# Swapping Side Chains in a Minibinder Against a DUF1801 Protein

A tryptophan on a loop, with charged residues nearby, marks this site on the DUF1801 domain-containing protein from Devosia sp. The starting design, a 90-residue minibinder, met it with three helices.

Target sequence: MLNSSARNERFHSDEVAQNYAAWPDEIRHGALELRRLIFAVCGATEGAGKLVETLKWNVPAYLTEKPKSGTTLRVEAQPGAGTYGLFVPCQTSLIEQCRDLYADIFRYEKNRGLIFAPNETLPEPELRHFIAMALTYHLKSRAKQATVV

Starting binder: QPLSRAERELLRRSLAIFEREADGSPALQEAARKFRRWVRLILSGRAGELSRAEREEAARFLRDAFEEYEPESRSEERALKRLERWIRRQ

All structures and binding effects here were computed, and none was tested by experiment.

At the start, binder Phe18, Glu21, Leu28, Phe61 and Asp64 surrounded that tryptophan, the target's Trp57. Each design was made from the parent sequence, meaning the best so far, and compared with it. Swaps always refer to the binder.

## E21K

Replacing Glu21 in helix 1 with lysine made predicted binding far weaker. The glutamate had lain against target Trp57, Pro89 and Cys90, hydrogen-bonded to the Cys90 backbone and formed a salt bridge with Arg74. The variant could not be placed reliably, but a positive charge beside the target's arginines is a plausible cause.

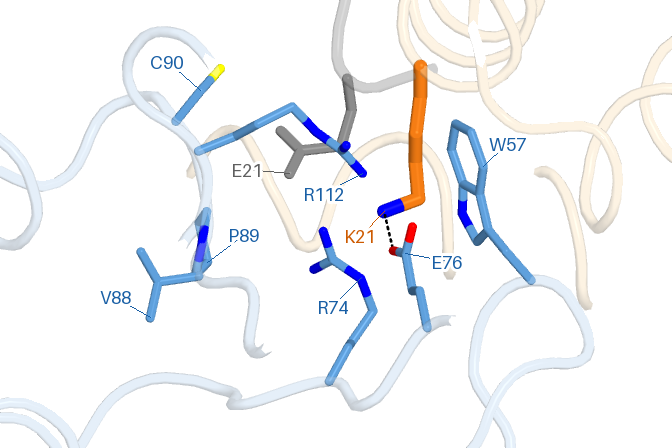
E21K, with the old side chain in gray, the new in orange, and target residues including Trp57, Arg74, Cys90 and Arg112 in blue. The close-ups each come from a single predicted structure, whose polar contacts are dashed; the discussion ignores those that don't recur across predictions.

## D23W, D64W, A65L and E68H

A design combining D23W in the loop after helix 1 with D64W, A65L and E68H in helix 3 ranked far worse. It removed the acids that had paired with target Lys110 and Lys56 and hydrogen-bonded to Thr71, while adding bulk near Trp57. No dependable pose emerged, and the blame cannot be divided among the swaps.

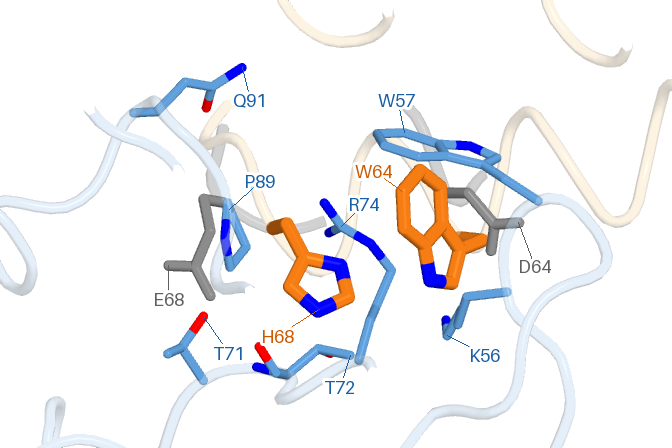
E68H and D64W, laid onto the parent's pose, near target Lys56, Trp57, Thr71 and Pro89.

## P26N

Swapping Pro26 in helix 2 for asparagine left predicted affinity about the same. Proline had rested on target Gln78, which asparagine only grazed. Binder Glu21 gained a salt bridge to target Arg112, with no net benefit.

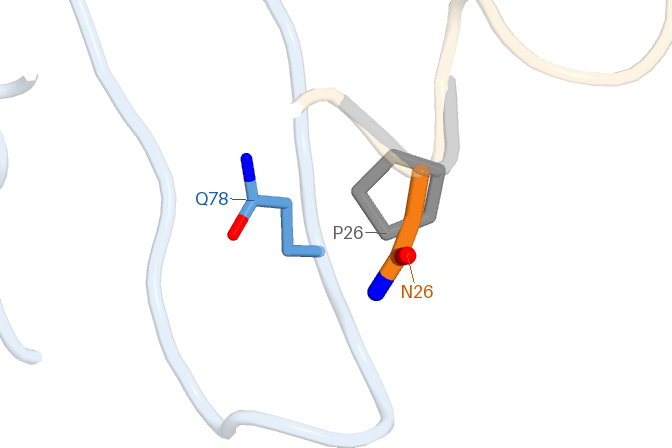
P26N beside target Gln78.

## P26E

Glutamate at the same position was predicted to strengthen binding. It kept the contact with target Gln78, extended to Pro79 and Gly80, and hydrogen-bonded to the backbone of Gly80 and Ala81. A carboxylate suits exposed backbone NH groups, and glutamate probably reached this loop where the shorter asparagine could not. P26E entered the parent sequence.

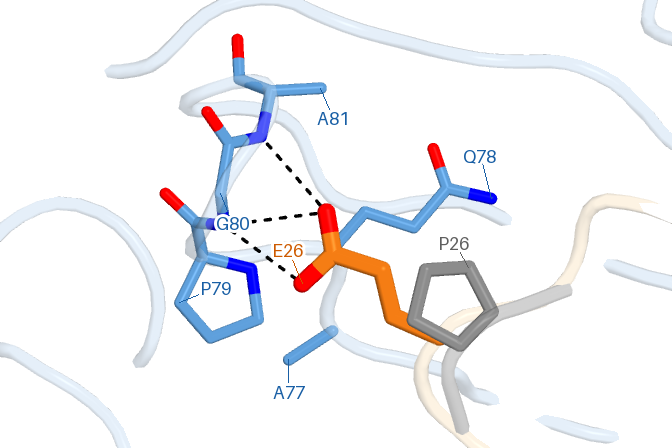
P26E with the target stretch from Ala77 to Ala81.

## E68Y

Tyrosine in place of Glu68 in helix 3 left the ranking essentially unchanged. Glutamate had hydrogen-bonded to target Thr71 and His138 and touched Pro89. The ring lay against Trp57, Thr72, Arg74 and Pro89, and the tyrosine hydrogen-bonded to Arg74, while binder Glu67 lost its bond to target Thr72. Gains and losses may have cancelled, and the parent sequence stood.

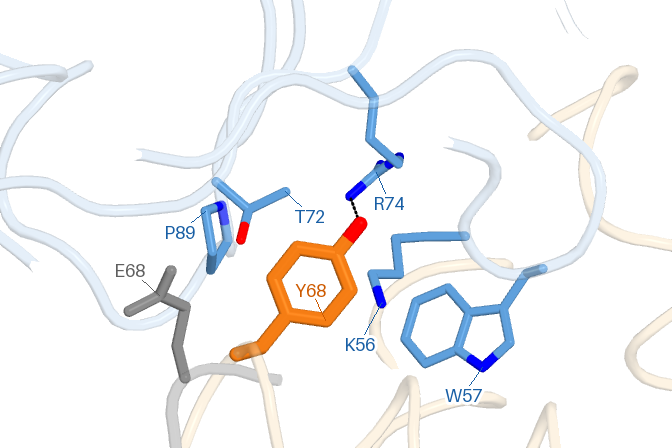
E68Y, with the old binder laid onto the new pose, among target Trp57, Thr72, Arg74 and Pro89.

## E21K with Glu26 present

Tried on the parent sequence carrying Glu26, E21K gave much lower predicted affinity. The swap again removed the partner of target Arg74 and the Cys90 backbone, and again left no trustworthy pose. The added bonds from helix 2 evidently could not compensate.

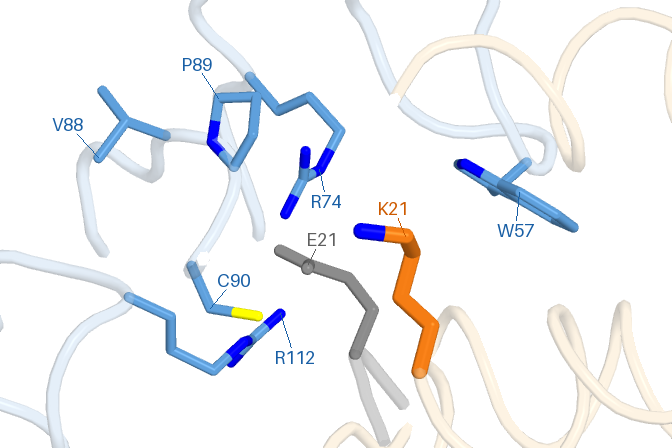
E21K near target Trp57, Arg74, Pro89, Cys90 and Arg112.

## F18L

The modelled interface improved when Phe18 in helix 1 became leucine. Both side chains touched target Trp57, but now binder Ile17 and Ala31 did too, and the backbone of binder Phe61 hydrogen-bonded to it. The smaller hydrophobic residue may have let the helices close around the indole ring. F18L was carried forward.

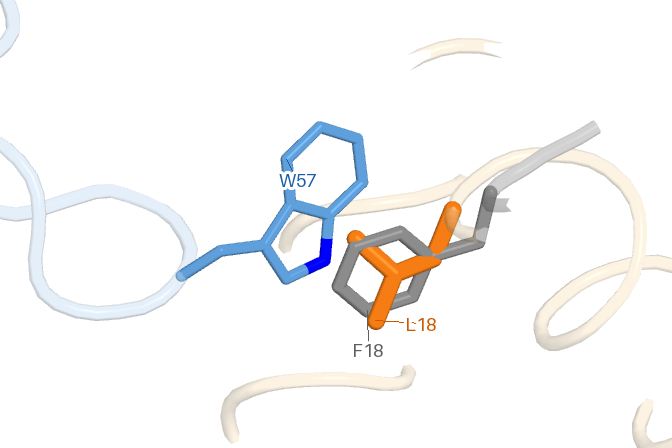
F18L beside target Trp57.

## I17V, A31P, E68Y and Y69Q

Together, I17V in helix 1, A31P in helix 2, and E68Y and Y69Q in helix 3 raised predicted affinity. Val17 and Pro31 kept their predecessors' contact with target Trp57. Tyr68 traded hydrogen bonds to target Thr71 and Thr72 for one to Arg74 and leaned on Trp57, while Gln69 largely gave up contact with target Gln91.

Elsewhere, the backbones of binder Arg20 and Asp23 gained hydrogen bonds to target Arg112, and binder Glu21 lost its salt bridge to target Arg74. No single swap can take the credit, and E68Y alone had been neutral in an earlier parent. All four joined the parent sequence.

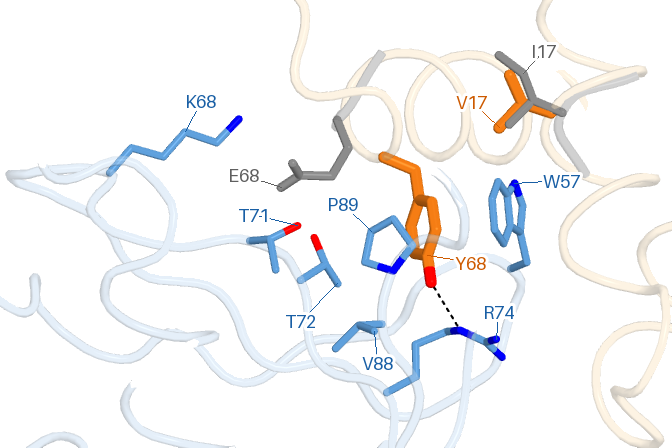
E68Y and I17V with target Trp57, Thr71, Thr72, Arg74 and Pro89.

## F61W

Enlarging Phe61 in helix 3 to tryptophan made no appreciable difference to predicted binding. Either ring sat against target Trp57 and Asn58, and the backbone hydrogen bond to Trp57 persisted. The larger ring found no new partner, and Phe61 stayed.

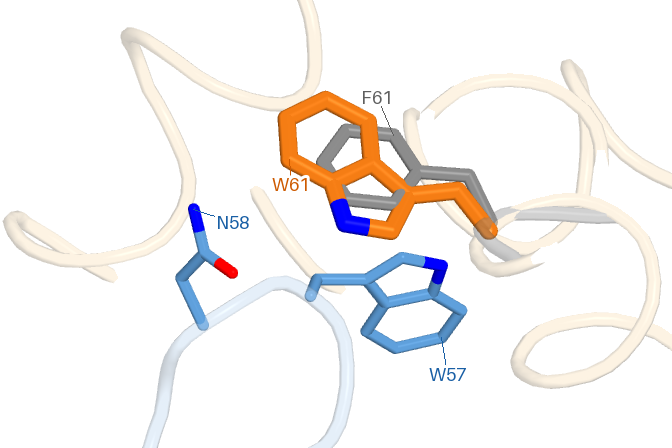
F61W next to target Trp57 and Asn58.

## L18D, L28F, D64A and A65P

With L18D, L28F, D64A and A65P, spread over the three helices, the modelled interface deteriorated sharply. Each original residue had touched target Trp57, and the variant had no reliable placement. A buried charge at 18, crowding at 28, loss of the salt bridge to target Lys56 or a proline distorting helix 3 could each have contributed.

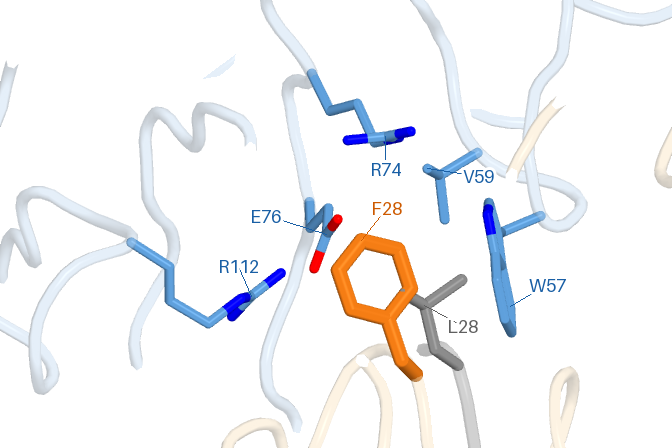
L28F among target Trp57, Val59, Arg74, Glu76 and Arg112.

## L28M

Methionine in place of Leu28 in helix 2 was predicted to weaken binding. Leucine had touched both target Trp57 and Arg74, whereas methionine kept only Trp57. Backbone bonds from binder Arg20 and Gly24 to target Arg112 and Gln78 also disappeared, although binder Glu21 regained its bridge to Arg74. Branched leucine perhaps filled this space better than a flexible straight chain.

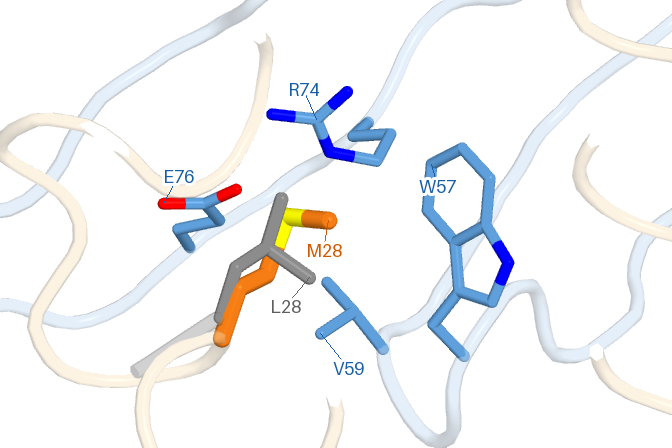
L28M near target Trp57, Val59, Arg74 and Glu76.

## D23N

The design with asparagine replacing the loop's Asp23 ranked about level with the parent sequence and was not retained. A hydrogen bond to target Lys110 replaced the salt bridge, and the backbone bond to target Arg112 survived. A neutral polar partner seemed sufficient here.

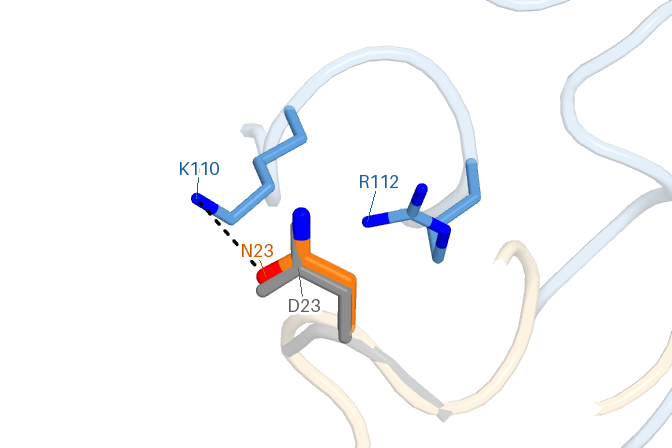
D23N with target Lys110 and Arg112.

## A27R

Predicted affinity fell when Ala27 in helix 2 became arginine. Alanine had sat against target Glu76; arginine also touched Val59 and hydrogen-bonded to Asn19 and the Asn58 backbone. However, binder Arg20 and Gly24 lost their backbone bonds to the target. Accommodating the long side chain may have shifted the neighbouring loop, costing more than the new contacts returned.

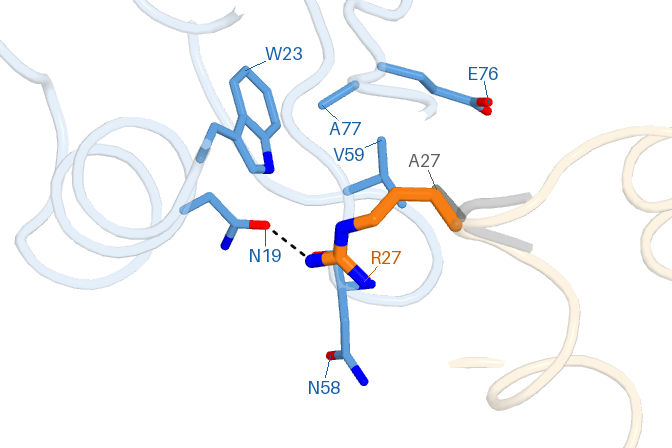
A27R among target Asn19, Asn58, Val59 and Glu76.

## E21R, D23N, E26I and A27S

Combining E21R, D23N, E26I and A27S, in and around the binder's first interhelical loop, made predicted binding much weaker. Arg21 paired with target Glu76 but lost the Cys90 bond and approached the like-charged Arg112. Asn23 let go of target Lys110, Ile26 lacked the hydrogen bonds to target Gly80 and Ala81, and Ser27 only brushed the surface. Earlier single swaps make positions 21 and 26 the likeliest causes, though this design isolated neither.

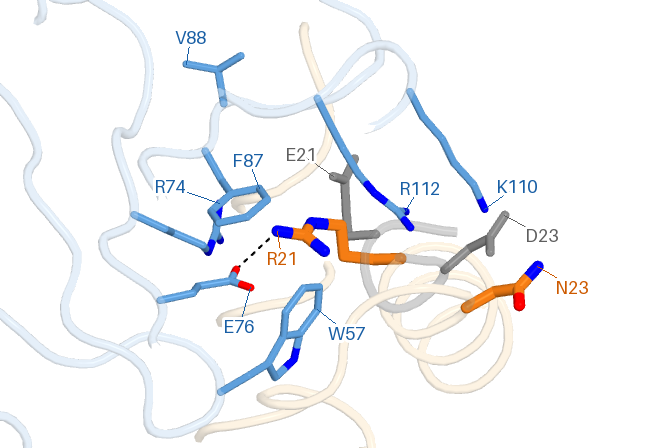
E21R and D23N near target Trp57, Glu76, Lys110 and Arg112.

## Y68T

Shrinking Tyr68 in helix 3 to threonine left predicted affinity roughly where it was. Threonine still touched target Trp57 and Pro89 but lost Thr72 and Arg74. Binder Glu21 resumed its salt bridge to Arg74, possibly making up the difference. The parent sequence kept tyrosine.

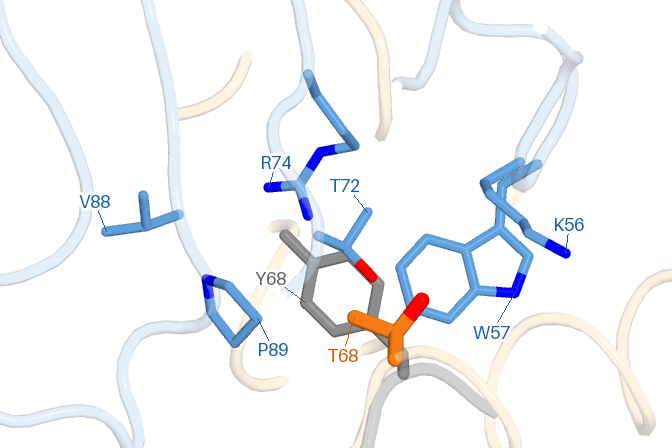
Y68T with target Trp57, Thr72, Arg74 and Pro89.

## A65I

The design with isoleucine for Ala65 in helix 3 ranked far worse. Isoleucine touched target Trp57 as alanine had, but binder Val17 and Glu21 lost contact with that ring. The extra bulk probably wedged the tryptophan away from helix 1.

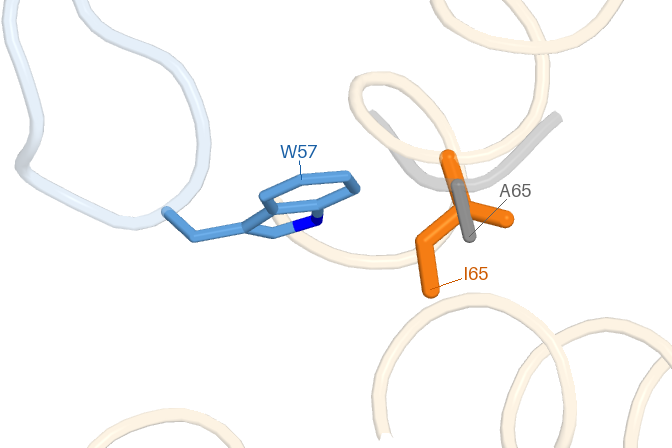
A65I beside target Trp57.

## D64M

Changing Asp64 in helix 3 to methionine was predicted to weaken binding greatly. Methionine still lay against target Lys56 and Trp57, but made neither the salt bridge to the lysine nor the hydrogen bond to the tryptophan's backbone. Binder Val17 and Glu21 also parted from Trp57, suggesting that the aspartate had helped hold the target loop in position.

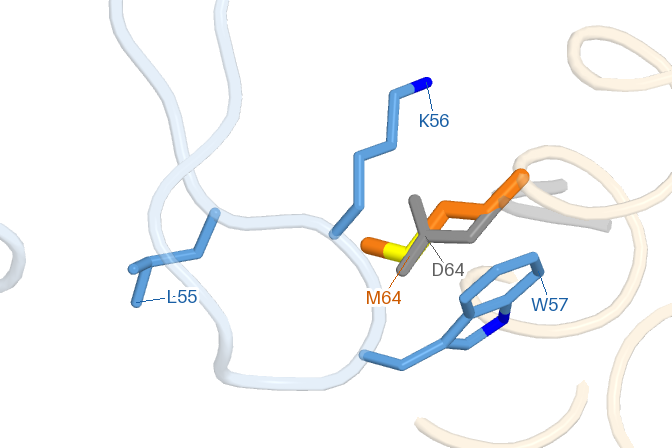
D64M alongside target Leu55, Lys56 and Trp57.

## The resulting binder and what the target favors

The best design carried I17V, F18L, P26E, A31P, E68Y and Y69Q. It ranked far better than the start, and its interface was modelled with confidence.

Final binder: QPLSRAERELLRRSLAVLEREADGSEALQEPARKFRRWVRLILSGRAGELSRAEREEAARFLRDAFEYQEPESRSEERALKRLERWIRRQ

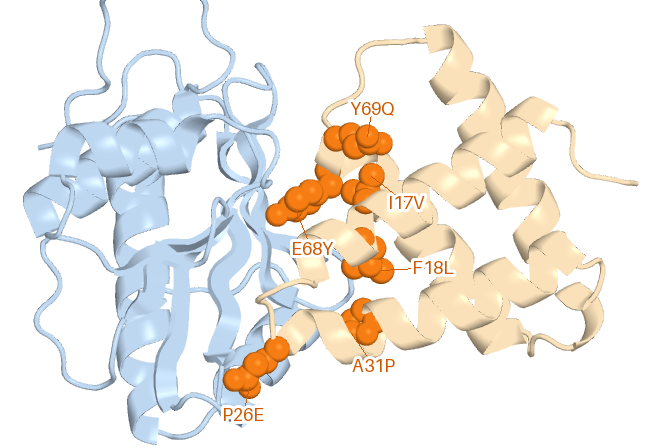
The final complex, with the target in pale blue, the binder in pale orange and the changed side chains as orange spheres.

The predictions favor a closely fitted, mostly hydrophobic pocket around target Trp57, lined by binder positions 17, 18, 28, 31, 61 and 65. Size and shape mattered: leucine outranked phenylalanine at 18 and methionine at 28, and alanine far outranked isoleucine at 65. Position 61 accepted either aromatic residue tried.

Around that pocket, they favor acidic binder residues: Glu21 facing target Arg74, Arg112 and the Cys90 backbone; Asp64 engaging target Lys56 and the Trp57 backbone; and Glu26 reaching the backbone of target Gly80 and Ala81. Binder position 23 tolerated aspartate or asparagine, and single swaps at 68 made little difference.

The models argue against a positive charge at 21, a long basic residue in place of alanine at 27, a nonpolar replacement at 64 and added bulk at 65. They also favor judging a swap across the whole interface, since a side chain that keeps or adds contacts can still cost its neighbours theirs.